Interviewer: A methionine stands out in this site, on a loop of an EfeO-type cupredoxin-like domain-containing protein from Lactobacillaceae. That protein is our target: MSEKNEQVVTVDGKYEPNVLTFNQGDEAVLTFNRTSESGCLDAVQSHDFGFQAKLPLNEKVSFDIPTDKAGEFEFACGMNMVKGKIIIK

The binder is an antibody Fv, which starts as: VH: EVQLVQSGAEVKKPGESLKISCKGSGYKFTADFMGWVRQMPGKGLEWMGLIYPLEDLTEYSPSFQGQVTISADKSITTAYLQWSSLKASDTAMYYCARIEFFGNIVTFSWGQGTLVTVSS VL: DIVMTQTPLSSPVTLGQPASISCRSSQSLLNGFGYNYLSWLQQRPGQPPRLLIYEASGRYSGVPDRFSGSGAGTDFTLKISRVEAEDVGVYYCMQTLTPTFTFGGGTKVEIK

Folding the sequences together gives this model.
Amino acid sequence: MSEKNEQVVTVDGKYEPNVLTFNQGDEAVLTFNRTSESGCLDAVQSHDFGFQAKLPLNEKVSFDIPTDKAGEFEFACGMNMVKGKIIIK
Amino acid sequence: EVQLVQSGAEVKKPGESLKISCKGSGYKFTADFMGWVRQMPGKGLEWMGLIYPLEDLTEYSPSFQGQVTISADKSITTAYLQWSSLKASDTAMYYCARIEFFGNIVTFSWGQGTLVTVSS
Amino acid sequence: DIVMTQTPLSSPVTLGQPASISCRSSQSLLNGFGYNYLSWLQQRPGQPPRLLIYEASGRYSGVPDRFSGSGAGTDFTLKISRVEAEDVGVYYCMQTLTPTFTFGGGTKVEIK
């Protein structure tokens, strides 16, 4: 299996990092690792990429990210208040 | 024990500035949201907006956008509601509310209120 | 903004009899996981609001079991099985699905 471009977001009351960059054509994987119970961050969603999932504490959850179009895309907590950005260039 | 202690009652004139406070204790101040609610005399509750202190993120109700400023100082676990120029129509009780999210459960802890009276 | 409509505006009740308060939202309060982001608050005369019910039907710590919430989606009900003198006050529903949170107009419960 070819190496994928995986980027990990630590979820601890905020997203860290909260801006991630992939190149067009990457086999991109976005992984969330939730390490605290703070805030509305027990779930993550992205209207732009059409995913929504719970984030169990200390358990990684991953999504394949389409990279065929350049742009700026958003993900957010379950209440759409704490946000992050995905840049595809 | 969670406690939200608001600053004392204010009597002001139209055109004056004002900053009222809400000090939180008994919880991790940066872990939760702090909201502000207005109650005009004899009227219901109105949502003004909130702040997430960890990220300094604010959200304002459209009716209050540009009318007030919500801020926080994490070092003293205190949220603020601020007017640059008060109007008589700002006469109301103002509550702060801690908004805690436990997964899909949303709970509230309320301050005691700050009465603001604006009259000539 | 999600509009919250409460009925009745006033609910005079004989002591010991039940009270029922209705709340309707202009759009569903269900999130993508099937949870209803609807709370009920009580405000006694001269006091700040306090939380009674979370997630439409969850009773908050210290709230007597005569208070119960029900409903889903757009239609919600708060019931007080036997009204006591201490239950006098104004009751509000509140949605917390989206950050411009909104309240119902309130229902005044009073003893007749």
């Amino acid at each position: 299996m070819s190496e994928k471009n995986e980027q990990v977001v630590t979820v601890d009351g905020k997203y860290e990092p909260n801006v991630l960059t992939f190149n067009q054509g990457d086999e991109a994987v976005l992984t969330f690792n939730r390490t605290s119970e703070s805030g509305c961050l027990d779930a993550v969603q992205s209207h732009d990429f059409g995913f929504q999932a719970k984030l169990p504490l200390n358990e990684k959850v991953s999504f394949d990210i389409p990279t065929d179009k350049a742009g700026e895309f958003e993900f957010a907590c379950g209440m759409n208040m704490v946000k992050g950005k995905i840049i595809i260039k | 024990e969670v406690q939200l202690v608001q600053s004392g009652a204010e009597v002001k004139k139209p055109g004056e500035s004002l900053k009222i406070s809400c000090k939180g204790s008994g919880y991790k101040f940066t872990a939760d949201f702090m909201g502000w609610v207005r109650q005009m005399p004899g009227k219901g509750l109105e949502w003004m907006g909130l702040i997430y202190p960890l990220e300094d993120l604010t959200e304002y109700s459209p009716s209050f956008q540009g009318q007030v400023t919500i801020s926080a100082d994490k070092s003293i676990t205190t949220a603020y509601l601020q007017w640059s120029s008060l109007k008589a129509s700002d006469t109301a009780m103002y509550y702060c509310a801690r908004i805690e999210f436990f997964g899909n459960i949303v709970t509230f802890s309320w301050g005691q209120g700050t009465l603001v009276t604006v009259s000539s | 903004d999600i509009v919250m409509t409460q009925t009745p505006l006033s609910s005079p009740v004989t002591l010991g009899q039940p009270a029922s308060i209705s709340c309707r939202s202009s759009q569903s309060l269900l999130n993508g996981f099937g949870y209803n982001y609807l709370s009920w608050l009580q405000q006694r005369p001269g006091q700040p609001p306090r939380l009674l019910i979370y997630e439409a039907s969850g009773r908050y710590s210290g709230v007597p079991d005569r208070f119960s919430g029900s409903g889903a989606g757009t239609d919600f009900t708060l019931k007080i099985s036997r009204v006591e003198a201490e239950d006098v006050g104004v009751y509000y529903c509140m949605q917390t699905l989206t950050p411009t949170f909104t309240f119902g107009g309130g229902t005044k419960v009073e003893i007749k």

How do they meet?

Designer: Every structure and binding effect we discuss is predicted by computation, not measured. HC and LC mark the antibody's heavy and light chains, each numbered sequentially, and unprefixed residues are the target's.

That methionine, M81, lies against HC F33 and LC P99. HC F101 touches G39, C40 and M79, while HC A31 makes a backbone hydrogen bond with G39. CDR-H2 covers G13, K14 and V82, and LC F33 rests on the strand from Q52 to K54.

Interviewer: What does the first step, HC F102R, do?

Designer: It outperforms the start in silico and becomes the parent, the design that further substitutions build on. The phenylalanine in CDR-H3 has no stable partner, whereas arginine lies against E37 and forms a salt bridge with it. The gain probably comes from giving that acidic loop residue a complementary charge.

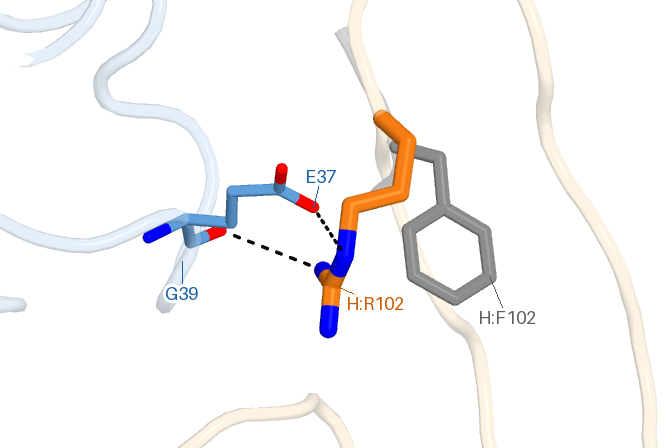
HC F102R near E37 and G39, with the old side chain gray, the new one orange and target residues blue. The close-ups each come from a single predicted structure, whose polar contacts are dashed; some don't hold up in repeat predictions, and the text doesn't count them.

Interviewer: What about HC F33W, HC Y52R and HC F101S together?

Designer: They score far below the parent. HC W33 loses G39, HC R52 keeps the hydrogen bond to the G13 backbone but stops packing against G13, G39 and V82, and HC S101 touches C40 and M79. The antibody shifts, gaining contacts at Q45 and G50 while leaving S38 and K14. Replacing three aromatics may spoil the fit, but I can't single one out.

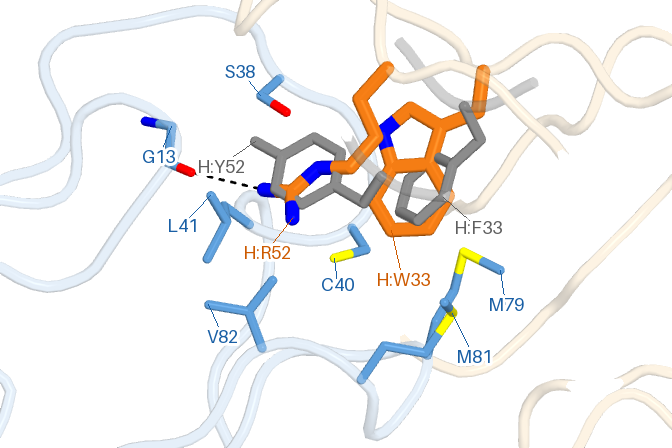
HC F33W and HC Y52R, with target residues including G13, C40, M79, M81 and V82.

Interviewer: Next come HC E55L, HC E59F and LC G32T.

Designer: This set scores above the parent and replaces it. In CDR-H2, HC L55 keeps the glutamate's contact with K14 and adds V82, and HC F59 takes over the contact with M81. Nonpolar side chains plausibly suit valine and methionine better than carboxylates do. In CDR-L1, the glycine only grazes Q52, while threonine packs against it and forms a hydrogen bond. This step alone can't divide the credit.

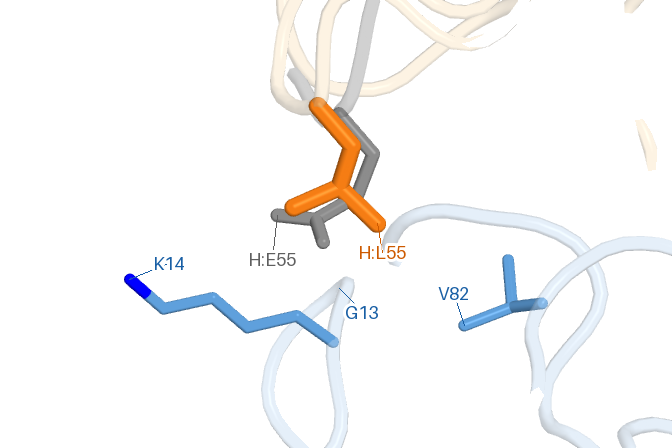
HC E55L beside G13, K14 and V82.

Interviewer: How do HC L50V, HC Y52T and HC R102K fare?

Designer: They underperform in silico by a wide margin. In the parent, HC L50 brushes M81, HC Y52 sits against G13, G39 and V82, and HC R102 pairs with E37. The variant can't be placed reliably on the target, so there are no new contacts to interpret.

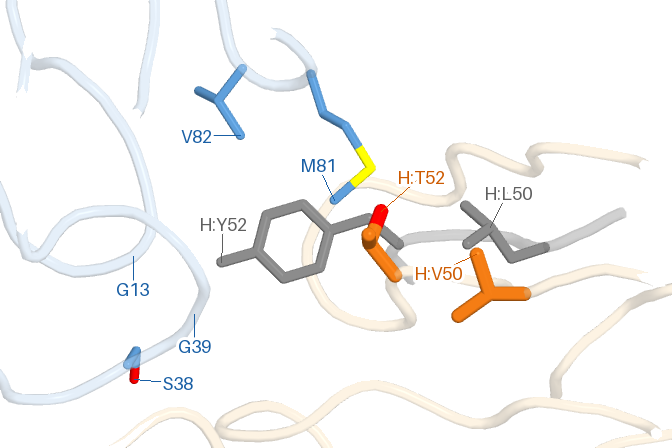
HC Y52T and HC L50V, with G13, S38, G39, M81 and V82.

Interviewer: And HC F59E by itself?

Designer: Restoring the glutamate scores below the parent. Either residue touches M81, and HC F33 even picks up M79, so the difference seems to be chemical. A phenyl ring makes favorable contact with methionine's sulfur and carbons, while a carboxylate there probably gives up water without finding a countercharge.

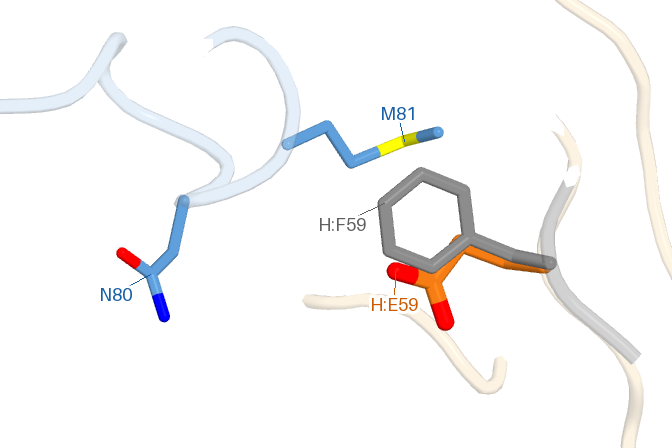
HC F59E next to N80 and M81.

Interviewer: What happens with HC Y52S?

Designer: It scores far below the parent. The tyrosine hydrogen-bonds to the G13 backbone and spans three target loops at G13, G39 and V82. With serine, no trustworthy arrangement of the complex emerges. Glycines leave backbone exposed for a flat ring to lie on, and serine, despite its hydroxyl, is presumably too short to fill that space.

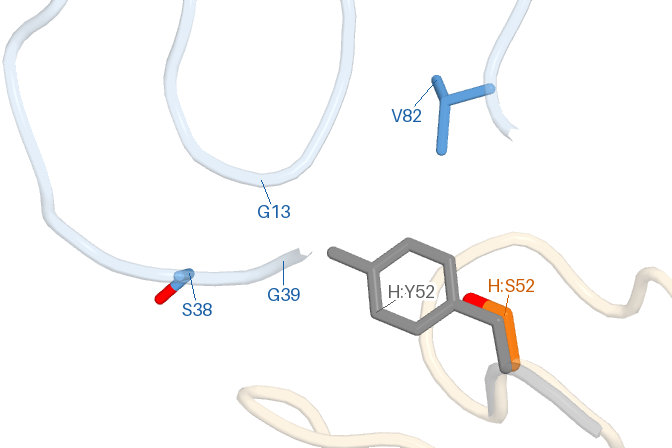
HC Y52S laid onto the parent's pose, with G13, S38, G39 and V82.

Interviewer: Then HC L55V?

Designer: That underperforms in silico. Valine still touches K14 but no longer reaches V82. Both side chains are hydrophobic, so leucine's extra length appears to be what counts.

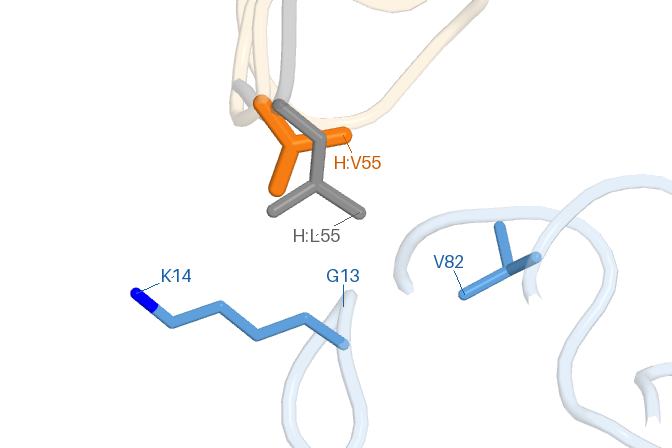
HC L55V alongside G13, K14 and V82.

Interviewer: Take HC L54Y, HC F59L and LC T32S.

Designer: The combination scores below the parent. HC Y54 adds K14 to its G13 contact, but HC L59 lets go of M81, and LC S32 keeps the Q52 hydrogen bond without the packing. HC L50 and HC L57 now touch M81, while the E37 salt bridge disappears. Any of those losses could contribute.

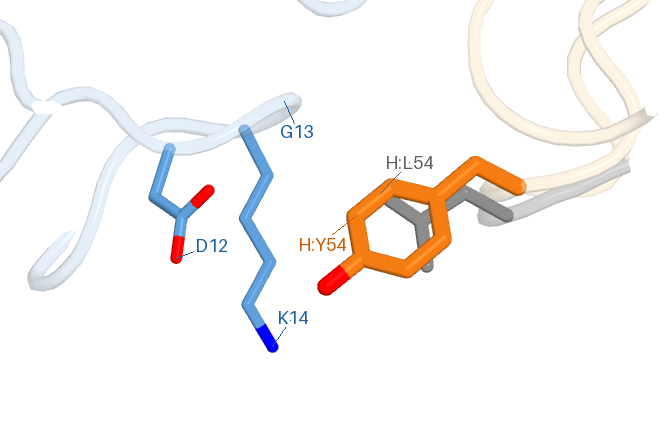
HC L54Y near D12, G13 and K14.

Interviewer: Where do HC F59Y, HC F101L and HC R102Y land?

Designer: They score far below the parent. HC Y59 adds a hydrogen bond to the M81 backbone, HC L101 trades M81 for G39, and HC Y52 loses G39. HC Y102 finds no lasting contact where arginine pairs with E37. That echoes the starting phenylalanine and makes the missing charge a suspect, though this step doesn't isolate it.

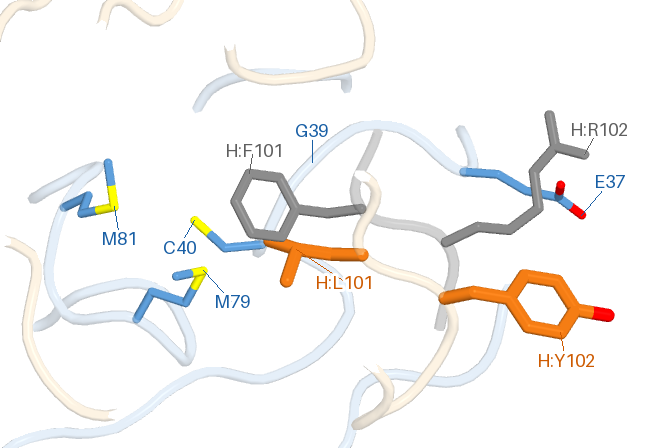
HC F101L and HC R102Y, with E37, G39, C40, M79 and M81.

Interviewer: How about HC L54R with LC F33D?

Designer: The pair underperforms in silico. HC R54 stays on G13 and gains a hydrogen bond to the D12 backbone. But where LC F33 covers A43, A53 and K54, aspartate merely skims Q52. A small charged group is probably poor cover for those strand alanines. The E37 salt bridge also goes, along with some packing at G39 and Q52.

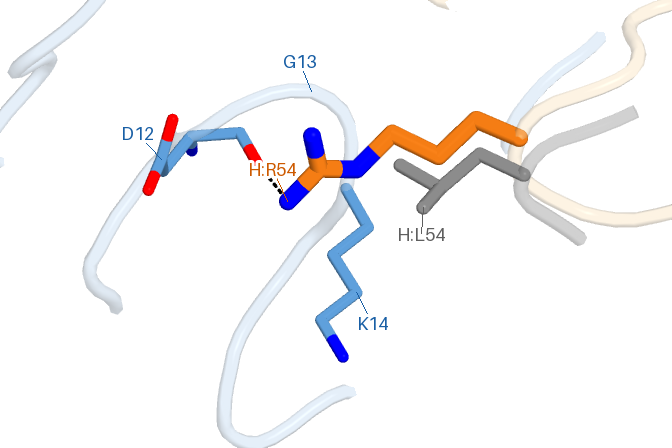
HC L54R beside D12, G13 and K14.

Interviewer: What does LC T32L do?

Designer: It scores about level with the parent and isn't kept. Leucine gives up the hydrogen bond to Q52 but packs against both Q45 and Q52, which suggests that packing can stand in for that bond.

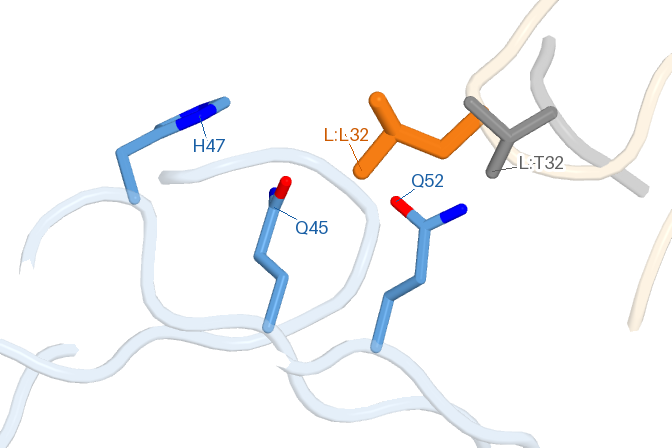
LC T32L among Q45, H47 and Q52.

Interviewer: And HC L57F with HC G103I?

Designer: Together they score below the parent. HC F57 touches M81 instead of V82. HC I103 forms a backbone hydrogen bond with D42, which the glycine hardly reaches, but neighboring HC R102 loses its salt bridge. The losses at V82 and E37 may outweigh the gains.

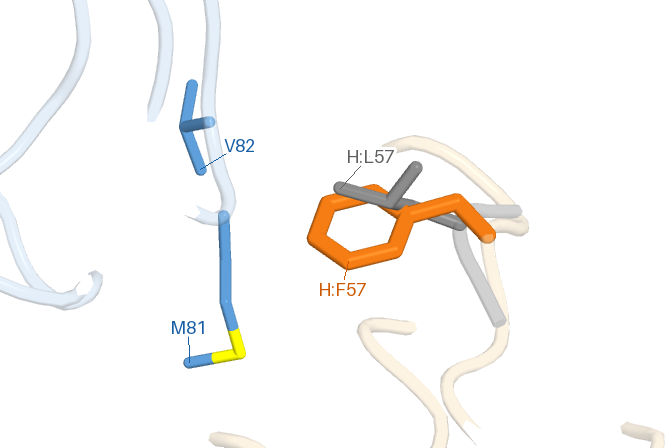
HC L57F next to M81 and V82.

Interviewer: What about the same substitution in each chain, HC F101I and LC F101I?

Designer: That design underperforms in silico. HC I101 holds C40 and M79 but loses M81, and LC I101, in CDR-L3, loses the phenylalanine's faint contact with M79. Thinner cover over the methionines may be the cost, despite new contacts from HC G103 to D42 and LC Y35 to K54.

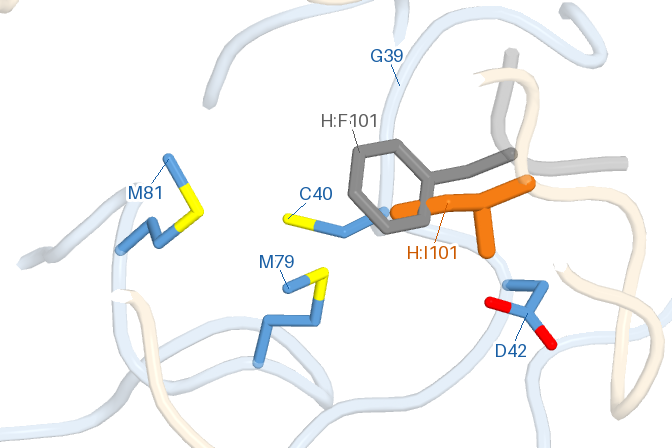
HC F101I with G39, C40, D42, M79 and M81.

Interviewer: Now HC F101W, LC T32Q and LC F101I.

Designer: They roughly match the parent, which stays. Tryptophan preserves the contacts with C40, M79 and M81, and LC Q32 packs against Q52 while hydrogen-bonding to Q45 instead. LC I101 again lacks a steady partner, and the same D42 and K54 contacts appear. So the LC ring seems dispensable in this company.

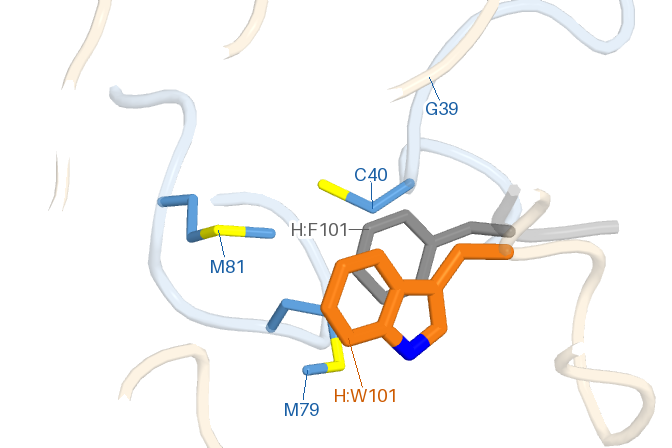
HC F101W near G39, C40, M79 and M81.

Interviewer: How does HC N104R compare?

Designer: It scores about the same and isn't carried forward. The asparagine in CDR-H3 only brushes D42, and arginine settles on nothing. A positive charge near an acid apparently adds little unless the two actually pair.

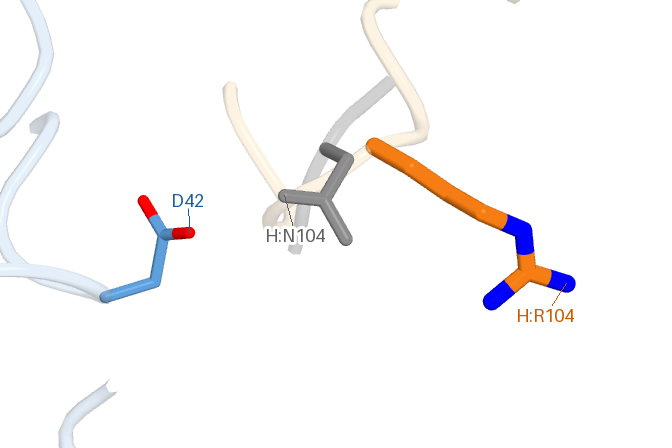
HC N104R and the target's D42.

Interviewer: And HC F101I alone?

Designer: It comes out about even, so the parent stands. Isoleucine again keeps C40 and M79 and loses M81, so that loss alone is tolerated. The earlier double isoleucine result therefore seems to involve LC F101I, perhaps because losing both rings costs more than losing either.

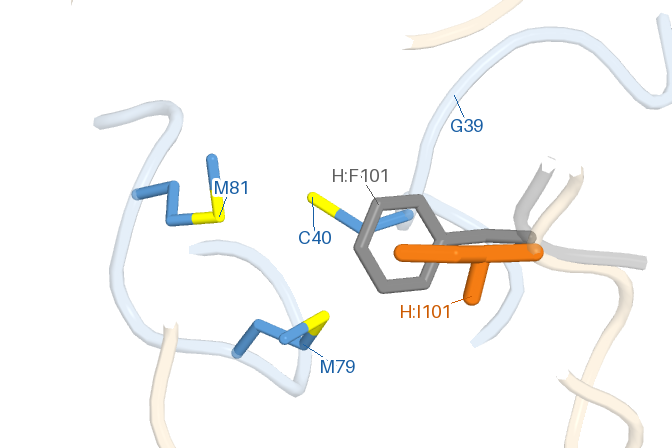
HC F101I beside G39, C40, M79 and M81.

Interviewer: What do HC G103L and LC T32V do?

Designer: They outperform the parent in silico and are kept. Where glycine scarcely meets D42, HC L103 makes a backbone hydrogen bond and packs against it, with the E37 salt bridge intact. LC V32 drops the hydrogen bond to Q52 but retains the packing. A backbone bond to D42 also appears in variants that don't improve, so leucine's packing may matter more, though neither substitution is tested alone.

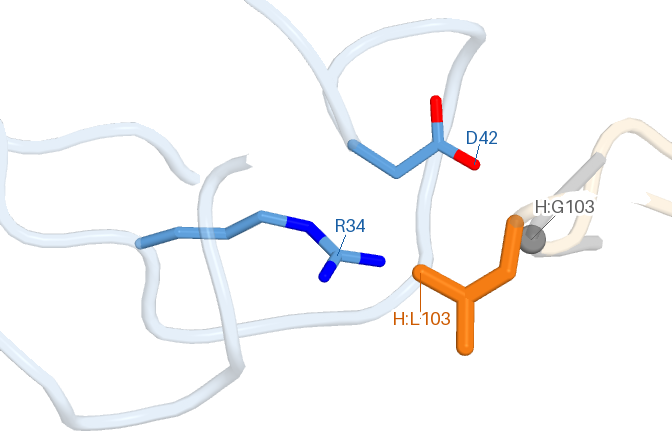
HC G103L with R34 and D42.

Interviewer: Which design is best overall?

Designer: That one, and it scores far above the start, with a confidently predicted interface. It carries HC E55L, HC E59F, HC F102R, HC G103L and LC G32V: VH: EVQLVQSGAEVKKPGESLKISCKGSGYKFTADFMGWVRQMPGKGLEWMGLIYPLLDLTFYSPSFQGQVTISADKSITTAYLQWSSLKASDTAMYYCARIEFRLNIVTFSWGQGTLVTVSS VL: DIVMTQTPLSSPVTLGQPASISCRSSQSLLNVFGYNYLSWLQQRPGQPPRLLIYEASGRYSGVPDRFSGSGAGTDFTLKISRVEAEDVGVYYCMQTLTPTFTFGGGTKVEIK

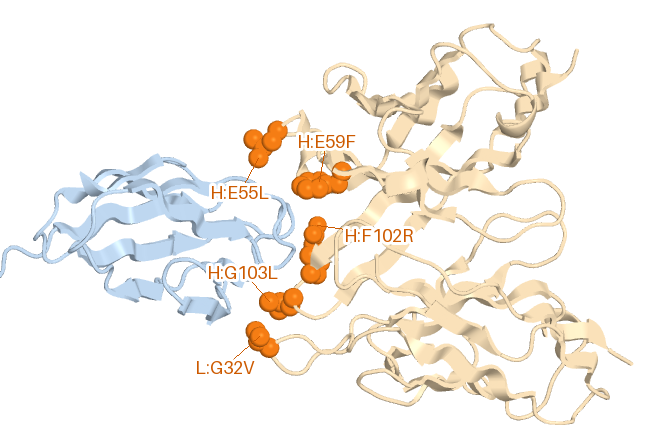
The whole final complex, with the target pale blue, the binder pale orange and side chains that differ from the start as orange spheres.

Interviewer: So what does this target want from a binder?

Designer: The predictions favor hydrophobic cover over C40, M79, M81 and V82, together with a charge partner for E37. Single substitutions support tyrosine at HC 52 across the glycine-bearing loops, leucine at HC 55 to reach V82, phenylalanine at HC 59 against M81, and arginine at HC 102.

Combined steps suggest, less firmly, leucine at HC 103 against D42, leucine at HC 57, and phenylalanine at both HC 33 and LC 33. There is more freedom at HC 101, which accepts several bulky hydrophobic residues, and at LC 32, where polar or nonpolar side chains can pack against Q52.

For predicted affinity, avoid shrinking HC 52 or HC 55, putting an acid against M81, or removing the rings at HC 101 and LC 101 together. Watch for substitutions elsewhere that disturb the E37 salt bridge, because every variant that loses it scores below its parent.